# Fitting a helical minibinder to an ASCH domain

The target is an ASCH domain-containing protein: MAIHKLKIDSKYFDAVRKGFKTFEIRKNDRNFEVGDKLILQEYDREKQVCTGYELLAFVTYITNFAQKMDYVVMAIRVNRPKLNQ

The starting design is a minibinder of 93 residues: SKMFEKIVKSAYKNLDIFLEAAEKAKDEKQENQIRKEFQKENAAFLNAMKKLADMDKAGASDKAIEKEAKKIEKQRKKDLKKFKKEIEKILNQ

Structure prediction before any mutation:
């Protein structure tokens, strides 16, 4: 199991957090594998800065559509937050 | 390839349509209707990608996979039009 830190556009951060965006498409430059963990760091593209918010997700399956594209489509599942005290 | 890129673009178009529509929803009922429509489209995208990956794992030729990807891309164009129309219908309730 590996852990990968990835920047995610703030435009889509809430959709990932709420479980609506269940995919990530990335260049296959990190040897992604099923069961790997993703730390998704919210990134504000306009301000070019991370916001400080993060999500933990894990890869549930991977497809490499074509070797020549150098990209993978990953299905992801976001960890649910624990109950507030 | 070019078909993979188009399929990926359609997934982001569906997501963008959903995000804009959810902001316009007048109440929780409309928001839930919009969410359910989007969930169907997102599942269809992931299932299509899984089908292509399964063909590759089973040893299908690059030509066979590209042919299936073309069929998927064609169906996704139709589904996108239907999705946009359904979202507009919900918002006009």
């Amino acid at each position: 199991m590996a852990i990968h830190k990835l920047k995610i556009d703030s435009k889509y951060f809430d959709a990932v957090r709420k479980g609506f965006k269940t995919f990530e498409i990335r260049k296959n430059d990190r040897n992604f594998e099923v069961g790997d963990k993703l730390i998704l760091q919210e990134y504000d593209r306009e301000k070019q800065v991370c916001t400080g918010y993060e999500l933990l997700a894990f890869v549930t399956y991977i497809t490499n559509f074509a070797q020549k594209m150098d990209y993978v489509v990953m299905a992801i599942r976001v960890n649910r937050p624990k109950l507030n005290q | 390839s070019k078909m993979f890129e188009k399929i990926v673009k359609s997934a982001y178009k569906n997501l963008d349509i959903f995000l804009e529509a959810a902001e316009k929803a007048k109440d929780e009922k409309q928001e839930n209707q919009i969410r359910k429509e989007f969930q169907k489209e997102n599942a269809a995208f992931l299932n299509a990608m899984k089908k292509l990956a399964d063909m590759d794992k089973a040893g299908a030729s690059d030509k066979a996979i590209e042919k299936e990807a073309k069929k998927i891309e064609k169906q996704r164009k139709k589904d996108l039009k239907k999705f946009k129309k359904e979202i507009e219908k919900i918002l006009n309730q």

On the target, the site runs from a helix bearing Lys11 and Tyr12, past a loop around Phe20, across strands carrying Phe23, Ile25 and Val73, to another loop around Phe65. The binder meets it with helices 1 and 2.

All structures and shifts in binding described here are computed, and none is measured. Each mutant is made from, and compared with, the best binder so far, called the reference. At first, that is the starting design.

## The hydrophobic face and its surroundings

Met49→Asn, in helix 2, is disfavored by the calculation. The methionine lies against target Thr63 and Val73. The mutant cannot be placed reliably, but a shorter, polar amide is probably a poor partner for the nonpolar parts of those side chains.

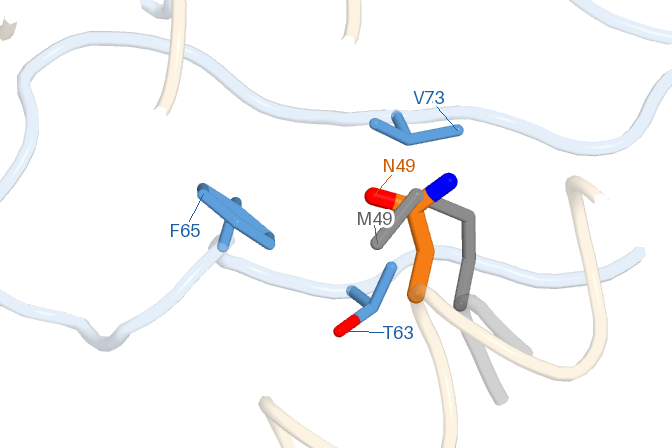
Met49→Asn, with the old side chain in gray, the new one in orange, and target Thr63, Phe65 and Val73 in blue. Dashes in these pictures mark polar contacts in a single prediction; the text goes by what most predictions agree on, which may be fewer bonds.

With Leu19→Trp and Asp56→Ser together, computed binding goes down. In the reference, Leu19 rests on target Tyr12, while Asp56 only grazes target Asn64. Tryptophan may be too bulky for the leucine's place, though the mutant's pose is uncertain and either change could be responsible.

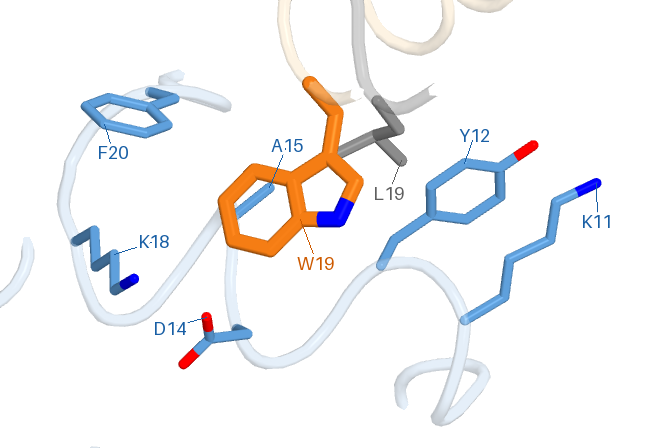
Leu19→Trp near target Lys11, Tyr12, Ala15 and Phe20.

Met3→Phe leaves predicted binding about level. Neither side chain keeps a steady contact with the target from this end of helix 1, so the ring seems to have nothing to add. The reference keeps methionine.

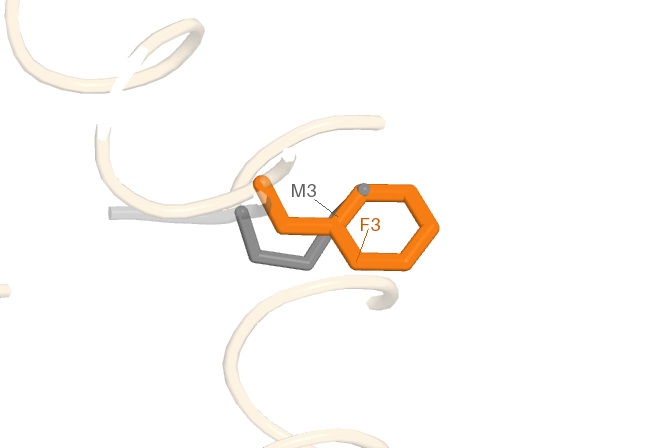
Met3→Phe, with no target residue close enough to draw.

Ala69→Asp brings a predicted loss. This helix 3 alanine has no lasting contact with the target, and the mutant has no dependable pose, so contacts do not explain the result. A charge here might disturb the binder's own fold.

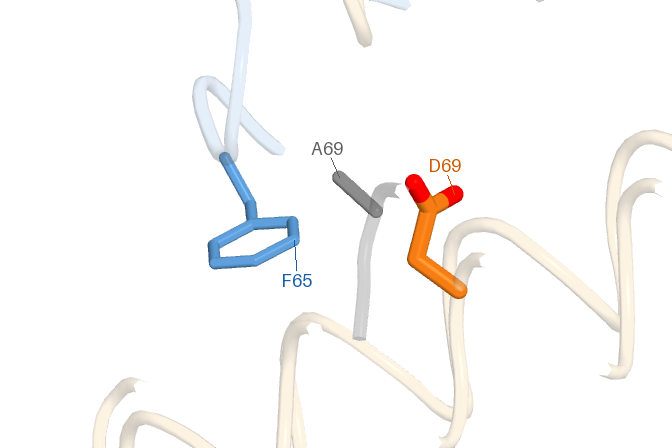
Ala69→Asp, shown with target Phe65.

Pairing Phe4→Met with Phe45→Met gives a mutant predicted to bind more weakly. Binder Phe4 nestles among target Phe65, Met69, Tyr71 and Val73, and binder Phe45 meets target Phe23 and Val73. The new contacts are unresolved, but flexible methionines may cover these surfaces less well than broad, rigid rings.

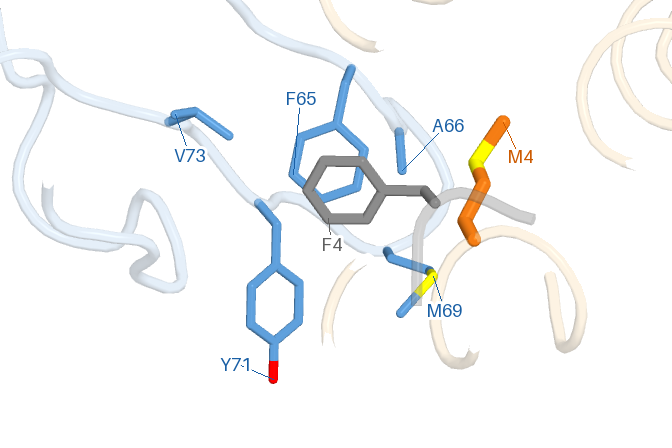
Phe4→Met among target Phe65, Met69, Tyr71 and Val73.

## Along helix 2 and the polar contacts

Arg35→Leu with Ala53→Thr lowers computed binding. Arg35 leans on target Phe20, and Ala53 on target Thr63. Leucine gives up reach and charge, while threonine adds a branch that helices tend to tolerate poorly. Either could matter, and the mutant yields no trustworthy structure.

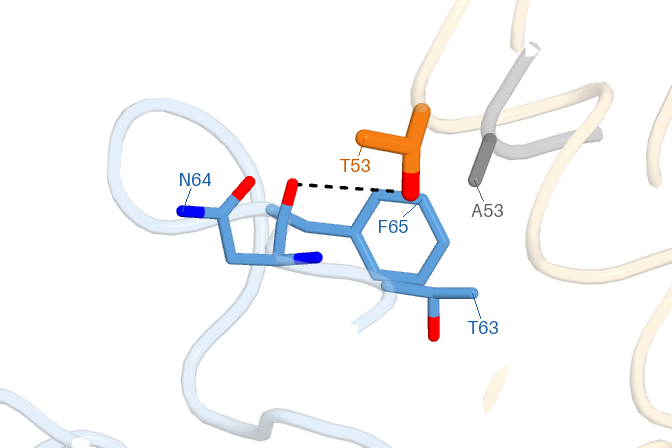
Ala53→Thr beside target Thr63, Asn64 and Phe65.

The combination of Asp16→Glu, Asn42→Glu and Met49→Leu is disfavored by the calculation. Asp16 forms a salt bridge with target Lys11 and a hydrogen bond to target Tyr12, Asn42 hydrogen-bonds to target Thr22, and Met49 covers target Thr63 and Val73. Longer or differently shaped side chains may upset this spacing, though their placement is unclear.

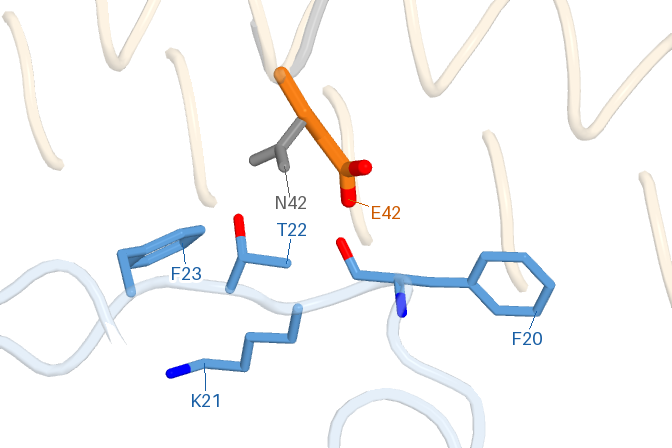
Asn42→Glu, laid onto the reference's pose, near target Phe20, Lys21, Thr22 and Phe23.

Phe38→Gln produces a large predicted gain and becomes the reference. Both side chains lie against target Phe20, but glutamine also hydrogen-bonds to its backbone, which a phenyl ring cannot do. Nearby, binder Leu15 and Leu19 now reach target Phe20 as binder Phe18 draws away, and Leu19 also meets target Ala15. The slimmer, polar residue appears to let the target loop settle more snugly.

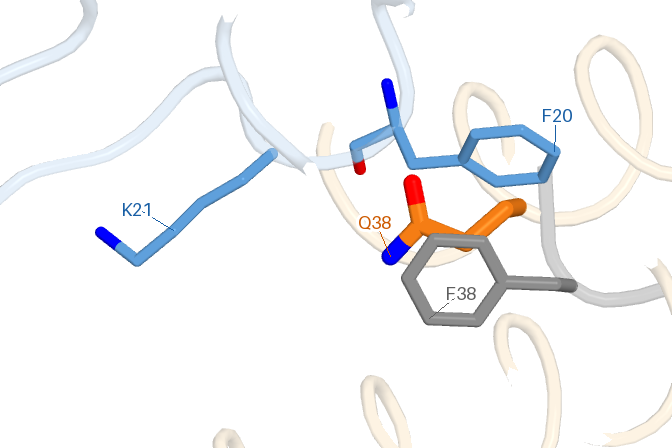
Phe38→Gln beside target Phe20 and Lys21.

Adding Ile7→Leu and Lys50→Gln makes little difference to computed binding, and neither is kept. Position 7 has no steady partner either way. Gln50 preserves lysine's contact with target Tyr61, adds a hydrogen bond to it and reaches target Thr63. However, binder Phe45 leaves target Val73, and binder Asp62 loses its salt bridge to target Lys68, so the effects may cancel.

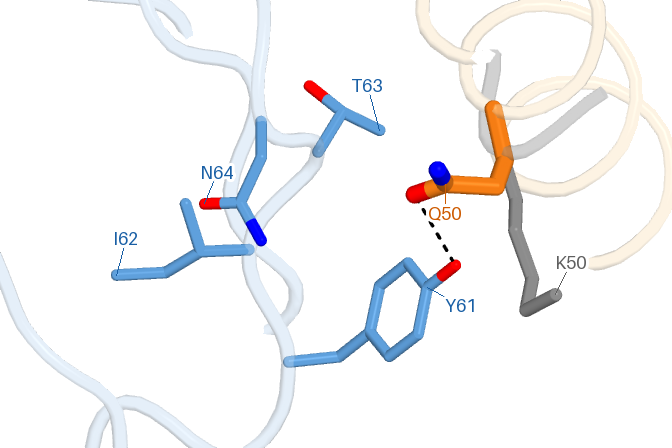
Lys50→Gln near target Tyr61 and Thr63.

Asp16→Glu alone is predicted to weaken binding. Glutamate keeps both the salt bridge to target Lys11 and the hydrogen bond to target Tyr12, yet binder Gln38 loses its bond to the backbone of target Phe20. One extra methylene may shift the binder enough to cost a contact elsewhere.

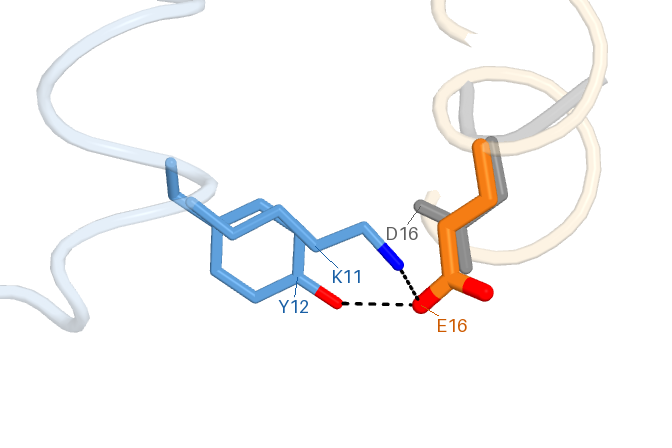
Asp16→Glu with target Lys11 and Tyr12.

## Around target Phe20

When Arg35→Phe, Leu46→Tyr and Asp56→Gln are combined, computed binding falls sharply. In the current reference, Arg35 hydrogen-bonds to the backbone of target Lys18 and lies along target Gly19 and Phe20. Leu46 touches target Ala75, and Asp56 skims target Ala66. No reliable pose emerges, but phenylalanine's inability to make arginine's hydrogen bond is one plausible cause.

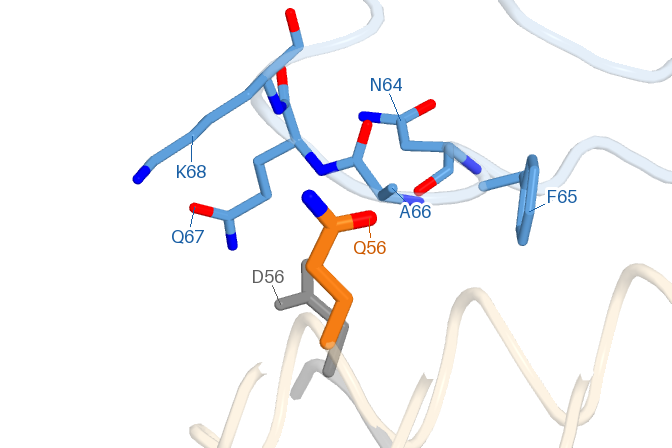
Asp56→Gln, laid onto the reference's pose, by the target loop from Asn64 to Lys68.

Ala11→Ile plus Leu15→Tyr is strongly disfavored by the calculation. Ala11 just brushes target Phe23, while Leu15 is surrounded by target Tyr12, Phe20, Lys21 and Phe23. Both replacements are larger, which suggests crowding, although the modelled complex is too uncertain to show it.

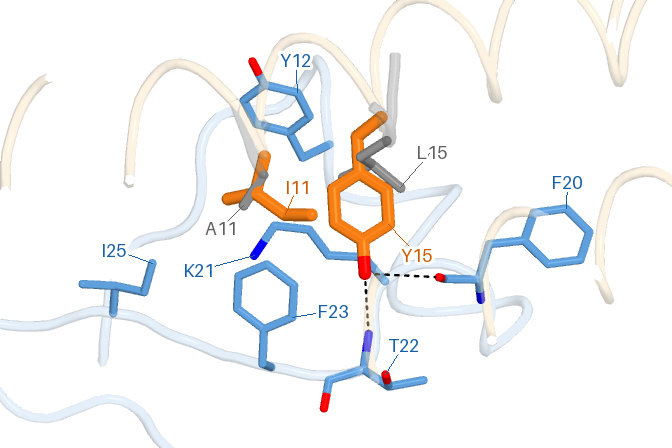
Leu15→Tyr and Ala11→Ile facing target Tyr12, Phe20, Lys21 and Phe23.

A mutant carrying Leu19→Glu, Ala22→Leu and Gln38→Trp is predicted to bind far more weakly. All three original residues touch target Phe20, and Leu19 also contacts target Ala15. Where the replacements sit is unclear. Charge on a nonpolar patch, extra bulk and the removal of glutamine's hydrogen bond could each contribute.

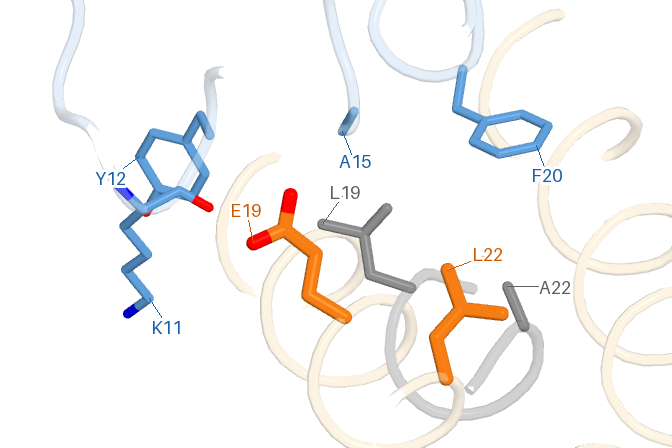
Leu19→Glu and Ala22→Leu near target Tyr12, Ala15 and Phe20.

Arg35→Val by itself causes a large predicted loss. Valine still touches target Phe20, but the contact with target Gly19 and the bond to the backbone of target Lys18 are gone. Binder Leu15, Leu19 and Ala22 all lose target Phe20, while binder Phe18 returns to it. Arginine's long reach and hydrogen-bonding tip seem to hold this whole region in position.

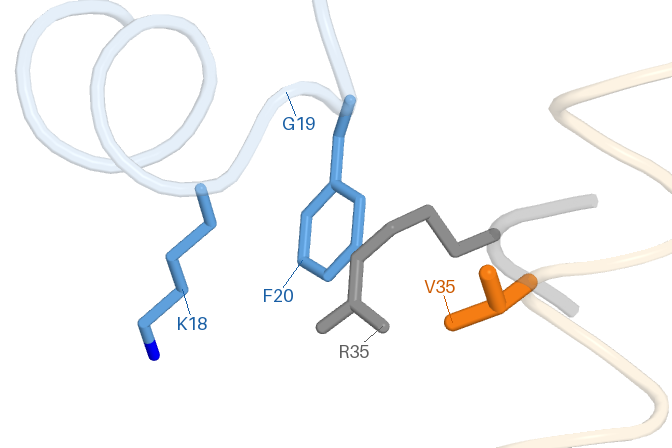
Arg35→Val beside target Lys18, Gly19 and Phe20.

## The target's helix and strands

Together, Tyr12→Arg, Asp16→Thr and Leu46→Lys send computed binding steeply down. The binder's Tyr12 rests against the target's Tyr12, Lys21 and Phe23, Asp16 pairs with target Lys11, and Leu46 meets target Ala75. The mutant lacks a credible pose, but removing an acid and adding positive charges probably suits this lysine-bordered, hydrophobic surface badly.

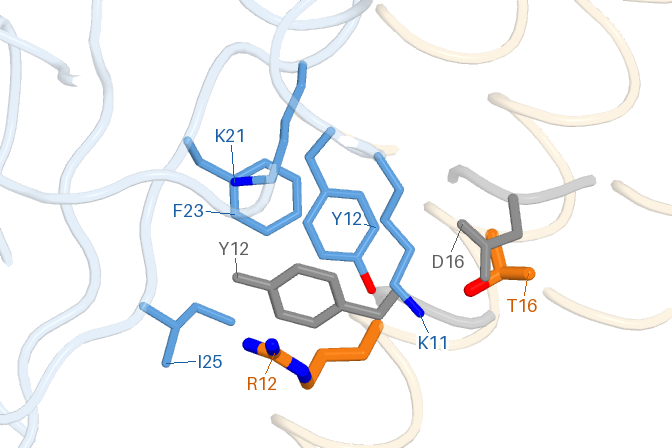
Tyr12→Arg and Asp16→Thr opposite target Lys11, Tyr12, Lys21 and Phe23.

For Phe4→Gln, Ala11→Val and Arg35→Lys, the predicted loss is also large. The changes remove a ring from target Phe65, Met69 and Tyr71, add bulk beside target Phe23, and replace the group that bonds to the backbone of target Lys18. With no clear structure, the loss cannot be divided among them.

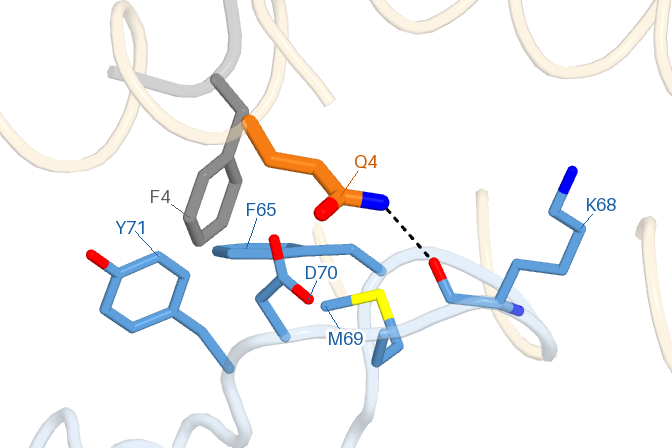
Phe4→Gln near target Phe65, Met69 and Tyr71.

Phe45→Ser is heavily disfavored by the calculation. In the reference, the ring spans target Phe23, Ile25 and Val73. The mutant's position is uncertain, but a small, polar serine would presumably leave this hydrophobic patch poorly covered.

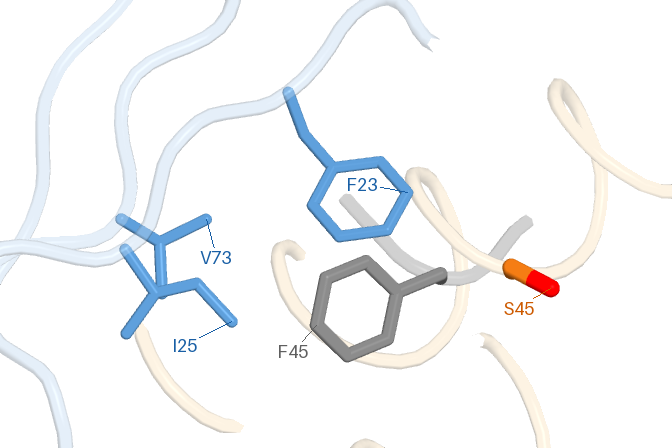
Phe45→Ser over target Phe23, Ile25 and Val73.

## The two target loops

With Ala21→Gly, Gln38→Ser and Asp56→Lys, computed binding goes up, and all three enter the reference. Like glutamine, Ser38 touches target Phe20 and bonds to its backbone. Position 21 still has no steady contact, and Lys56 grazes target Gln67 as well as Ala66. Binder Asn42 gains packing against target Thr22 and a bond to its backbone, while binder Asp62 loses its salt bridge to target Lys68. The smaller serine may let helix 2 approach more closely, but its effect is not isolated.

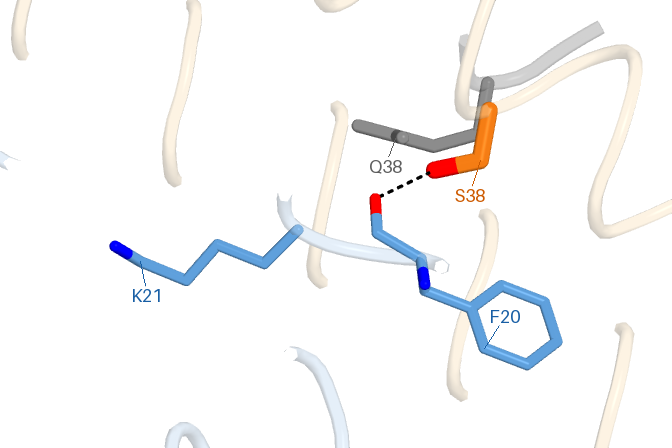
Gln38→Ser beside target Phe20 and Lys21.

The mutant with Phe18→Ala and Lys56→Glu is predicted to bind more tightly and becomes the reference. Phe18 only skims target Phe20, so alanine gives up little contact. Glu56 lies against target Phe65, whereas lysine merely brushes target Ala66 and Gln67. That packing may help, as may a negative charge near target Lys68, though neither change is tested alone.

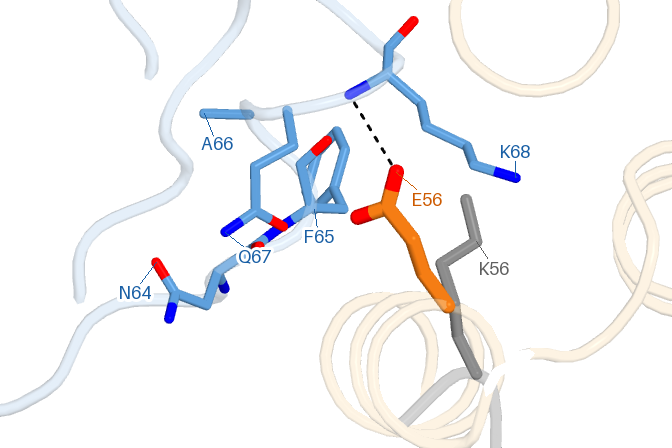
Lys56→Glu by target Phe65, Ala66, Gln67 and Lys68.

## What this target wants from a binder

The best design overall carries Phe18→Ala, Ala21→Gly, Phe38→Ser and Asp56→Glu relative to the start. It is predicted to bind far more tightly, and its interface is modelled with confidence.

Its sequence is: SKMFEKIVKSAYKNLDIALEGAEKAKDEKQENQIRKESQKENAAFLNAMKKLADMEKAGASDKAIEKEAKKIEKQRKKDLKKFKKEIEKILNQ

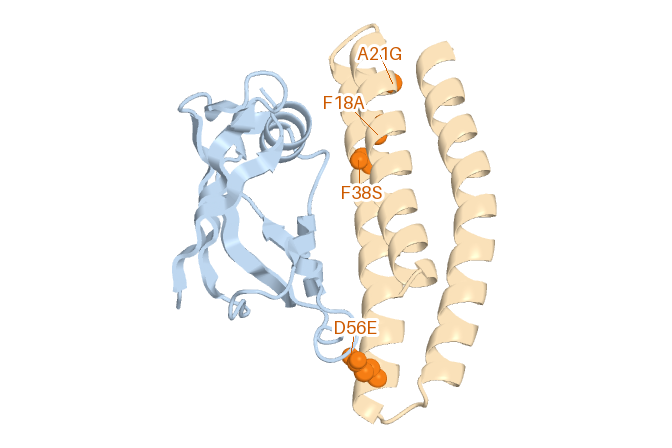
The whole complex, with the target in pale blue, the binder in pale orange and side chains that differ from the start as orange spheres.

The predictions favor a hydrophobic face over the target's strands and neighboring loops. Binder Phe45 has the clearest support, followed by Met49. Aromatic residues at binder positions 4 and 12 and leucines at 15, 19 and 46 complete that face, although their evidence comes from combined changes.

At the target's Phe20 loop, the calculation favors hydrogen bonds to the backbone: arginine at binder position 35, and glutamine or serine at 38, with Asn42 alongside. Binder position 16 does better with aspartate than glutamate opposite target Lys11 and Tyr12. More tentatively, glutamate at 56 suits the target's Phe65 loop.

The predictions argue against a large ring at binder position 38, a hydrophobic replacement for Arg35, and small polar residues at 45 or 49. Extra bulk at 11, 15, 19 or 22 appears only in disfavored combinations, and aspartate at 69 carries a predicted cost even though the alanine it replaces has no steady contact with the target.